Scientist: The target is the EthD domain-containing protein from Actinomycetes.

Target sequence: MSEPNSAKPGVFLVRAEVRDDLRDDFDHWYETDHLPLVIKTLGATSGRRYWSVTNPGVHFAEYEFDDLDSLVEVVGSPRLQPLLDEFDSRWPDGVVRTREILEAAGAGR

Starting minibinder: MTALEIMNEIIALVEIPFTIKKVLILKKMEKSKDPEEKKELEKLYDETSKERFEAIDKLDEIFEKIKQ

The two are predicted to dock like this:
């Protein structure tokens, strides 16, 4: 390979376990406020949300980037912390999160 | 420092006061026992989100012009 991570897409993936009584409020807030804000703030190309069918109460937010290097830079930058602070203040308990930075590895049909 | 690193710093500096304001609104809503006050605070929260989004849009426009 001539250049690592050159022109490779990436995904910032956020998994949240949401307590059952918070689900409707979390769903509405994520749709109307948080998803568009994260897309804009981190410069993602797009974003998509999912509720897990197999693990009820688990939510995924998927933020797509055309360039993995840009994704790694932005997520490691000061842009991220204010988003985390707001999230934690809005959901002080009842929501547990993990985050992943994913390198595109292939696609199928 | 690269242009991208500078842009990241500027965007972070712009969003911090909006984040602080939204957090303070949330704390007031949590303490409030007045449904009318909560409704006004929700409106302010939503308006603050719109203002933050608009501020980032303006920065994006500026950065695009500088790249030209």
């Amino acid at each position: 390979m001539s250049e690592p991570n050159s022109a490779k897409p990436g995904v910032f993936l956020v998994r949240a376990e949401v307590r059952d009584d918070l689900r409707d409020d979390f769903d509405h807030w994520y749709e109307t406020d948080h998803l568009p804000l994260v897309i804009k703030t981190l410069g993602a190309t797009s974003g998509r949300r999912y509720w897990s069918v197999t693990n009820p109460g688990v939510h995924f937010a998927e933020y797509e980037f055309d360039d993995l290097d840009s994704l790694v830079e932005v997520v490691g930058s000061p842009r991220l912390q204010p988003l985390l602070d707001e999230f934690d203040s809005r959901w002080p308990d009842g929501v547990v999160r993990t985050r992943e930075i994913l390198e595109a590895a292939g696609a199928g049909r | 420092m690269t242009a991208l690193e500078i842009m990241n710093e500027i965007i972070a500096l712009v969003e911090i006061p909006f984040t602080i304001k939204k957090v303070l609104i949330l704390k007031k809503m949590e303490k409030s026992k007045d449904p009318e006050e909560k409704k006004e605070l929700e409106k302010l929260y939503d308006e603050t989100s719109k203002e933050r989004f608009e501020a980032i849009d303006k920065l994006d426009e500026i950065f695009e012009k500088i790249k030209q």

Colleague: All structures and outcomes here are computed, not measured.

Scientist: Should the binder change A12L go into affinity maturation?

Colleague: It's optional; predicted binding is about the same, so the reference stays. On helix 1, alanine rests against the target's P78, while leucine only grazes its P82. The extra bulk finds little to grip.

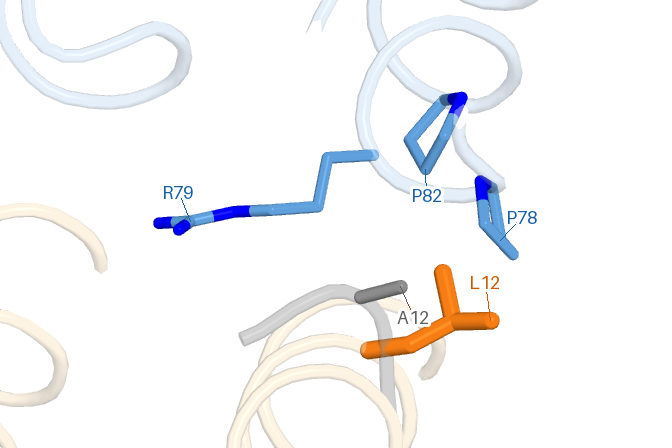
A12L near target P78, R79 and P82, with the old side chain gray, the new one orange and target residues blue. Only one of the repeated predictions is pictured each time, with dashes for its possible hydrogen bonds; the discussion ignores those that don't recur across predictions.

Scientist: Does Y45N strengthen or weaken the complex?

Colleague: It weakens the modelled complex and is dropped. On helix 2, the tyrosine hydrogen-bonds to target W29 and E86. Asparagine may be too short to do that, but the variant's placement is too uncertain to tell.

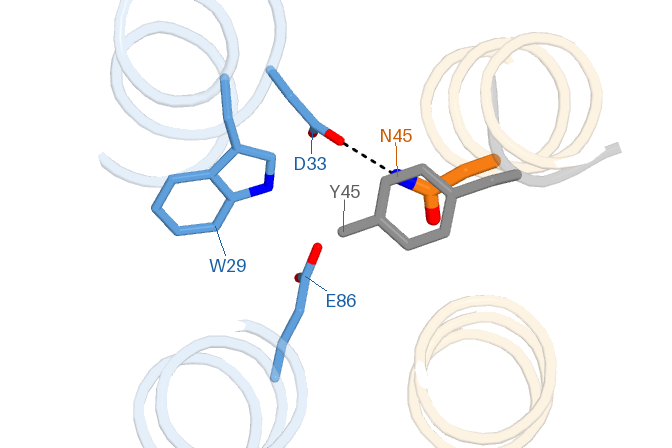
Y45N near target W29, D33 and E86.

Scientist: How does A12S+F53I bind compared with the reference?

Colleague: More tightly, by prediction, and it becomes the reference. Serine keeps the contact with target P78 and adds a hydrogen bond to its backbone. On helix 2, isoleucine retains phenylalanine's packing against target P36 and K40 and also reaches the greasy L37. Either change could account for the gain.

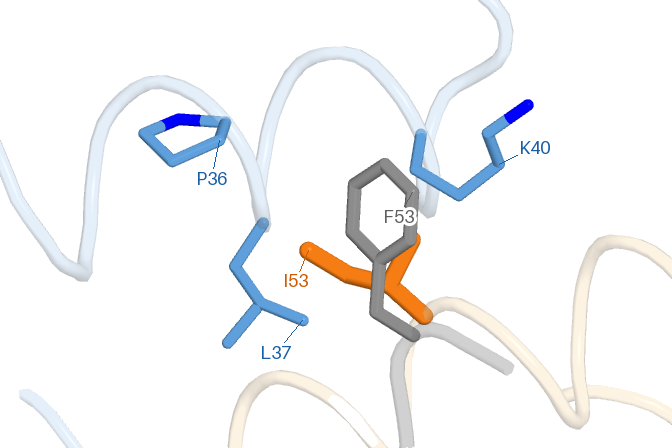
F53I near target P36, L37 and K40.

Scientist: Is N8D a downgrade?

Colleague: Yes, a predicted downgrade, so we keep N8. This helix 1 asparagine hydrogen-bonds to both acidic E73 and basic R79 on the target. Aspartate cannot donate a hydrogen bond and may repel E73, though no reliable pose emerges to confirm that.

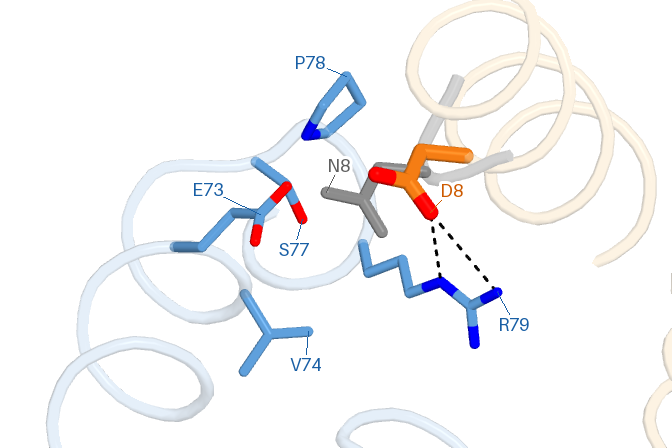
N8D near target E73, S77 and R79.

Scientist: Does I11V+L26Q weaken or strengthen binding?

Colleague: It strengthens computed binding, and both changes carry forward. These helix 1 positions keep their partners: 11 lies against target R79, and 26 against target R90. Polar glutamine may suit an arginine neighbor better than leucine does, but the contacts don't single out either change.

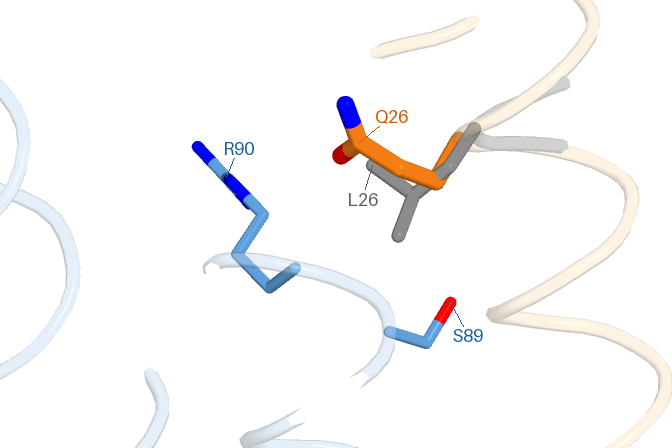
L26Q near target S89 and R90.

Scientist: Judge N8D+V11I: does binding drop?

Colleague: Yes, it is predicted to drop sharply, and the reference stands. Position 11 touches target R79 either way. D8 trades asparagine's hydrogen bonds for a salt bridge to R79, but sits near the target's negative E73. That probably hurts, though restoring isoleucine may cost something too.

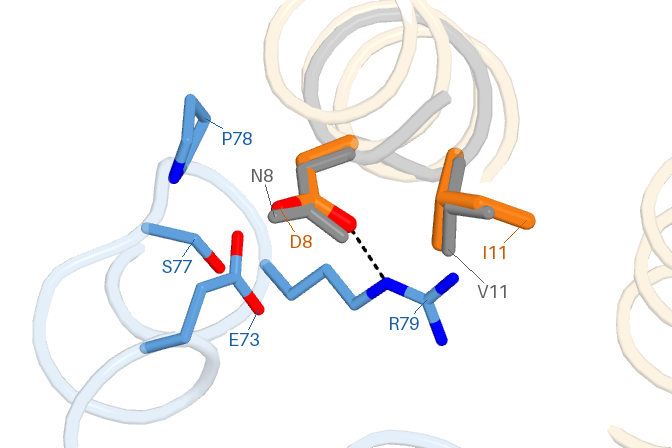
N8D+V11I near target E73, S77 and R79.

Scientist: Does T19A belong in affinity maturation?

Colleague: Yes; it seems to boost predicted binding, giving a new reference. Alanine, like threonine, meets target E86. Binder I16 now packs against target P82, and binder Y45 against target W29, although the binder's S12 loses its hydrogen bond. A smaller, helix-friendly residue may let helix 1 settle closer.

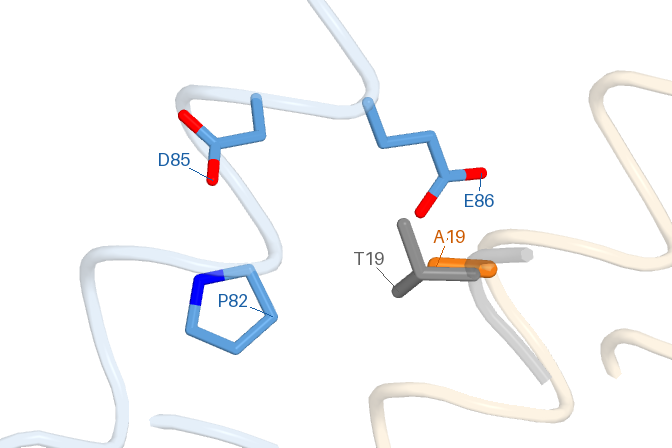
T19A near target P82, D85 and E86.

Scientist: Is the complex stronger or weaker with N8D+E15L?

Colleague: Much weaker in the model, so neither is kept. D8 again pairs with target R79 while crowding the like charge of E73. On helix 1, glutamate 15 lies across target T41, R79 and P82, whereas leucine just brushes T41. Both changes are suspects.

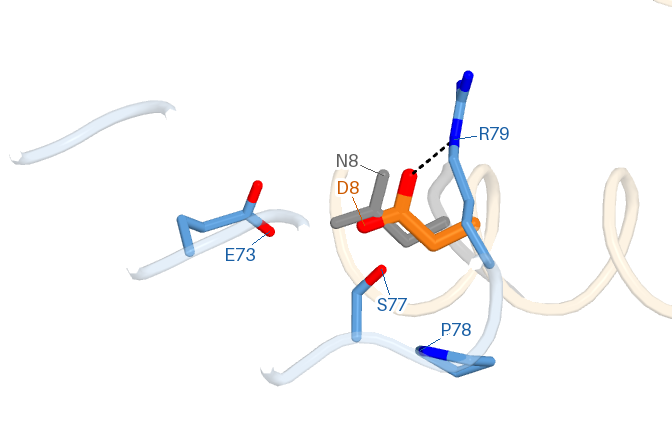
N8D near target E73, P78 and R79.

Scientist: How does N8D+I56V compare with the reference?

Colleague: It is expected to bind far more weakly and is set aside. D8 has the same mixed charge environment. On helix 2, shortening isoleucine to valine swaps contact with target T41 for K40. Since N8D scores poorly alone, valine's share is unclear.

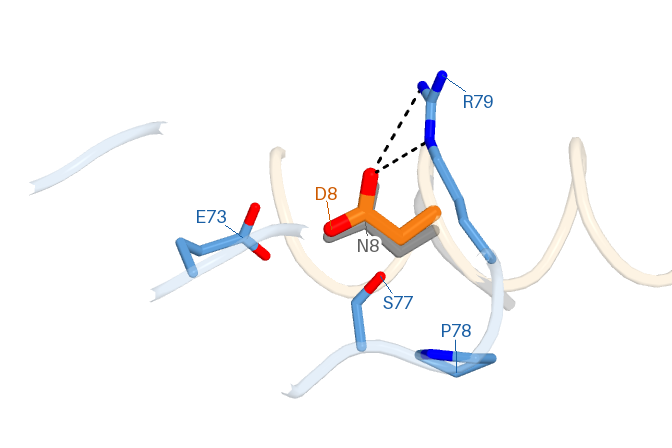
N8D near target E73, S77 and R79.

Scientist: Should E15L by itself count as a downgrade?

Colleague: Yes, a large predicted one, so glutamate stays. Leucine holds on to target P82 but loses T41 and R79, and binder I16 comes away from P82. Glutamate's reach, and its negative charge beside the arginine, probably matter more than added hydrophobicity.

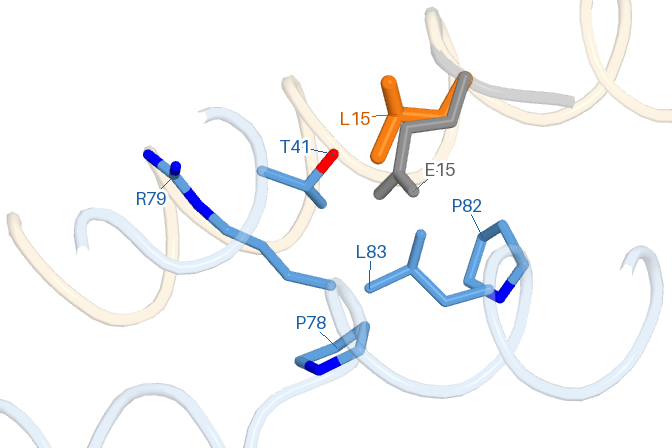
E15L near target T41, R79 and P82.

Scientist: Is binding weakened or strengthened by E42Q?

Colleague: Strengthened, the prediction says, and this becomes the reference. The helix 2 glutamate only skims target H28, and glutamine has no lasting partner, so direct contacts don't explain it. Shedding a negative charge may help near an acidic surface. Elsewhere, binder D46 no longer sits close to target D33, and binder S12 regains its hydrogen bond.

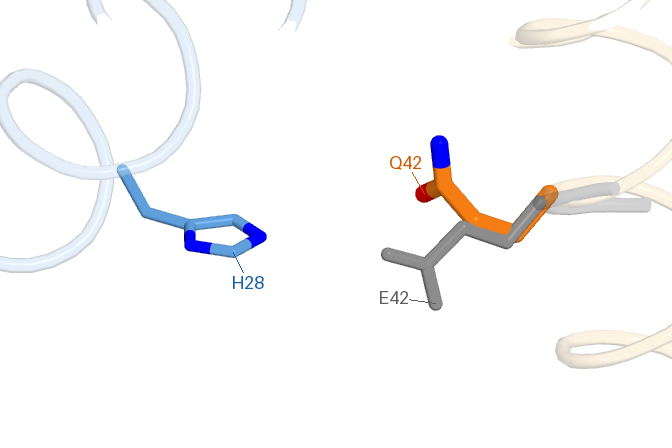
E42Q near target H28.

Scientist: Does binding fall with S49A?

Colleague: Yes, computed binding falls steeply, so serine remains. Its hydroxyl, on helix 2, hydrogen-bonds to target D33, which alanine hardly reaches. Binder Y45 picks up a hydrogen bond to D33, but apparently that is no substitute.

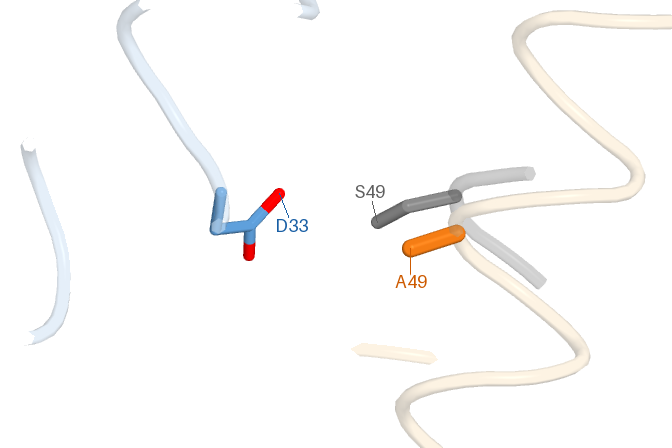
S49A near target D33.

Scientist: Should E9L+E15L go into affinity maturation?

Colleague: No; it seems to undermine predicted binding badly. Position 9, on helix 1, touches target P78 as either residue. L15 again gives up target T41 and R79, which may be explanation enough, given how E15L fares alone.

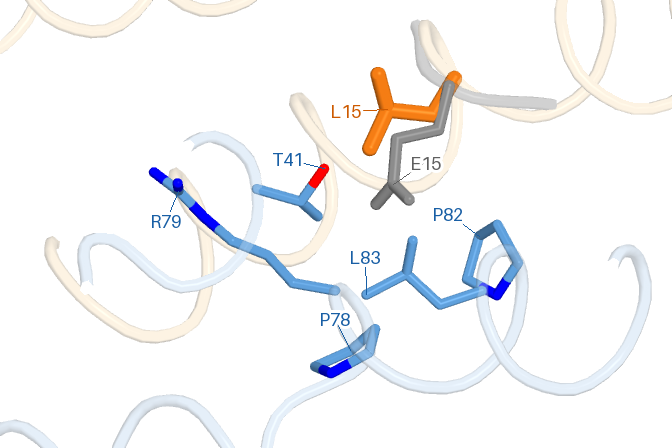
E15L near target T41, R79 and P82.

Scientist: Does S12A+I56V strengthen the complex or weaken it?

Colleague: It weakens the modelled complex greatly, and the reference holds. Alanine still touches target P78 but cannot hydrogen-bond to its backbone. Valine keeps target K40 and loses T41. Both remove a contact, and this step can't divide the blame.

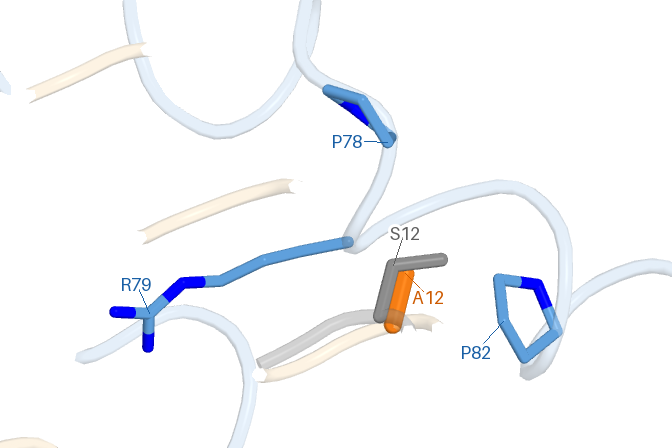
S12A near target P78, R79 and P82.

Scientist: How does N8D+E15L bind against the reference that now carries Q42?

Colleague: Far more weakly, as predicted here, so it is discarded. D8 forms its salt bridge with target R79 but loses asparagine's hydrogen bond to E73. Of glutamate's target partners, L15 retains only P82. The salt bridge again fails to compensate.

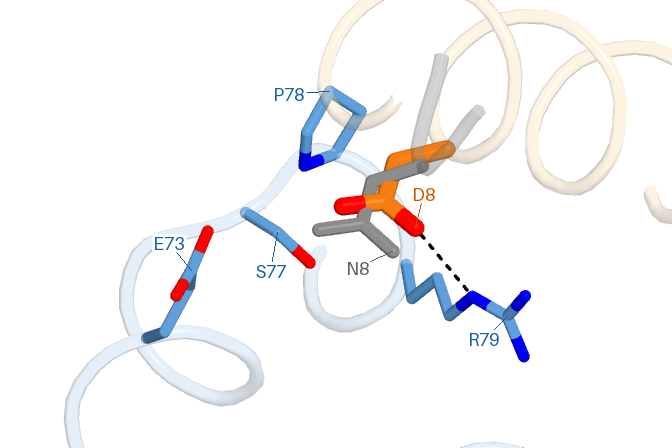
N8D near target E73, S77 and R79.

Scientist: Would you call E15L+I56V a downgrade?

Colleague: Yes, a severe one by prediction, and neither change is kept. L15 leaves target R79 and P82 and scarcely meets T41, while V56 lets go of T41 too. Both helices thus loosen around that threonine, though E15L alone could explain the result.

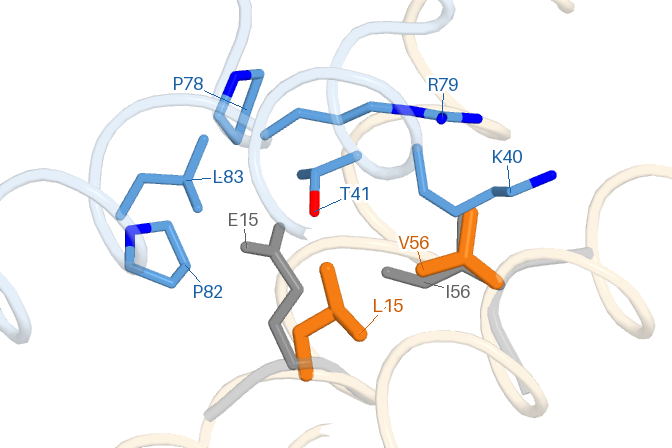
E15L+I56V near target K40, T41, R79 and P82.

Scientist: Does E15L alone weaken or strengthen binding with Q42 in place?

Colleague: It weakens predicted binding markedly, so E15 stays. This time leucine touches target R79 but loses T41 and P82, and binder I16 again parts from P82. Wherever leucine settles, it seems unable to span the patch that glutamate covers.

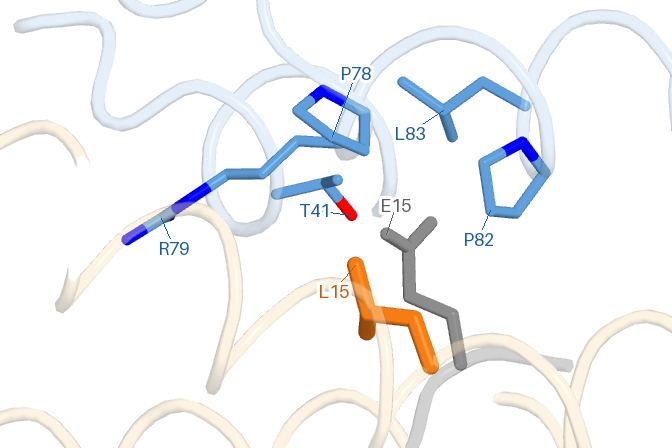
E15L near target T41, R79 and P82.

Scientist: Which design is best overall?

Colleague: The one carrying I11V+A12S+T19A+L26Q+E42Q+F53I. It has a confidently modelled interface and is predicted to bind far better than the start.

Final sequence: MTALEIMNEIVSLVEIPFAIKKVLIQKKMEKSKDPEEKKELQKLYDETSKERIEAIDKLDEIFEKIKQ

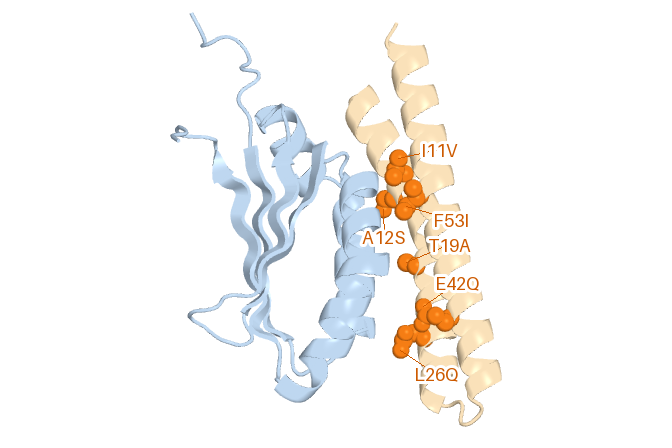
The final complex, with the target pale blue, the binder pale orange and side chains that differ from the start as orange spheres.

Scientist: What does this target want from a binder?

Colleague: The predictions favor well-matched polar groups and compact packing. On binder helix 1, they favor neutral asparagine at 8, bridging target E73 and R79, and glutamate at 15, spanning target T41, R79 and P82. Small alanine suits 19. On helix 2, they favor tyrosine at 45 against target W29, serine at 49 bonding to target D33, and uncharged glutamine at 42.

Binder V11, S12, Q26 and I53 are favored too, but only as tested in pairs. I56 looks worth keeping against target K40 and T41, although valine is never tried alone. The model also has untested salt bridges: binder K22 with target D33 and E86, binder R52 with target E86, binder D57 with target K40, and binder D60 with target R79.

The predictions argue against aspartate at binder position 8, leucine at 15, asparagine at 45 and losing the hydroxyl at 49.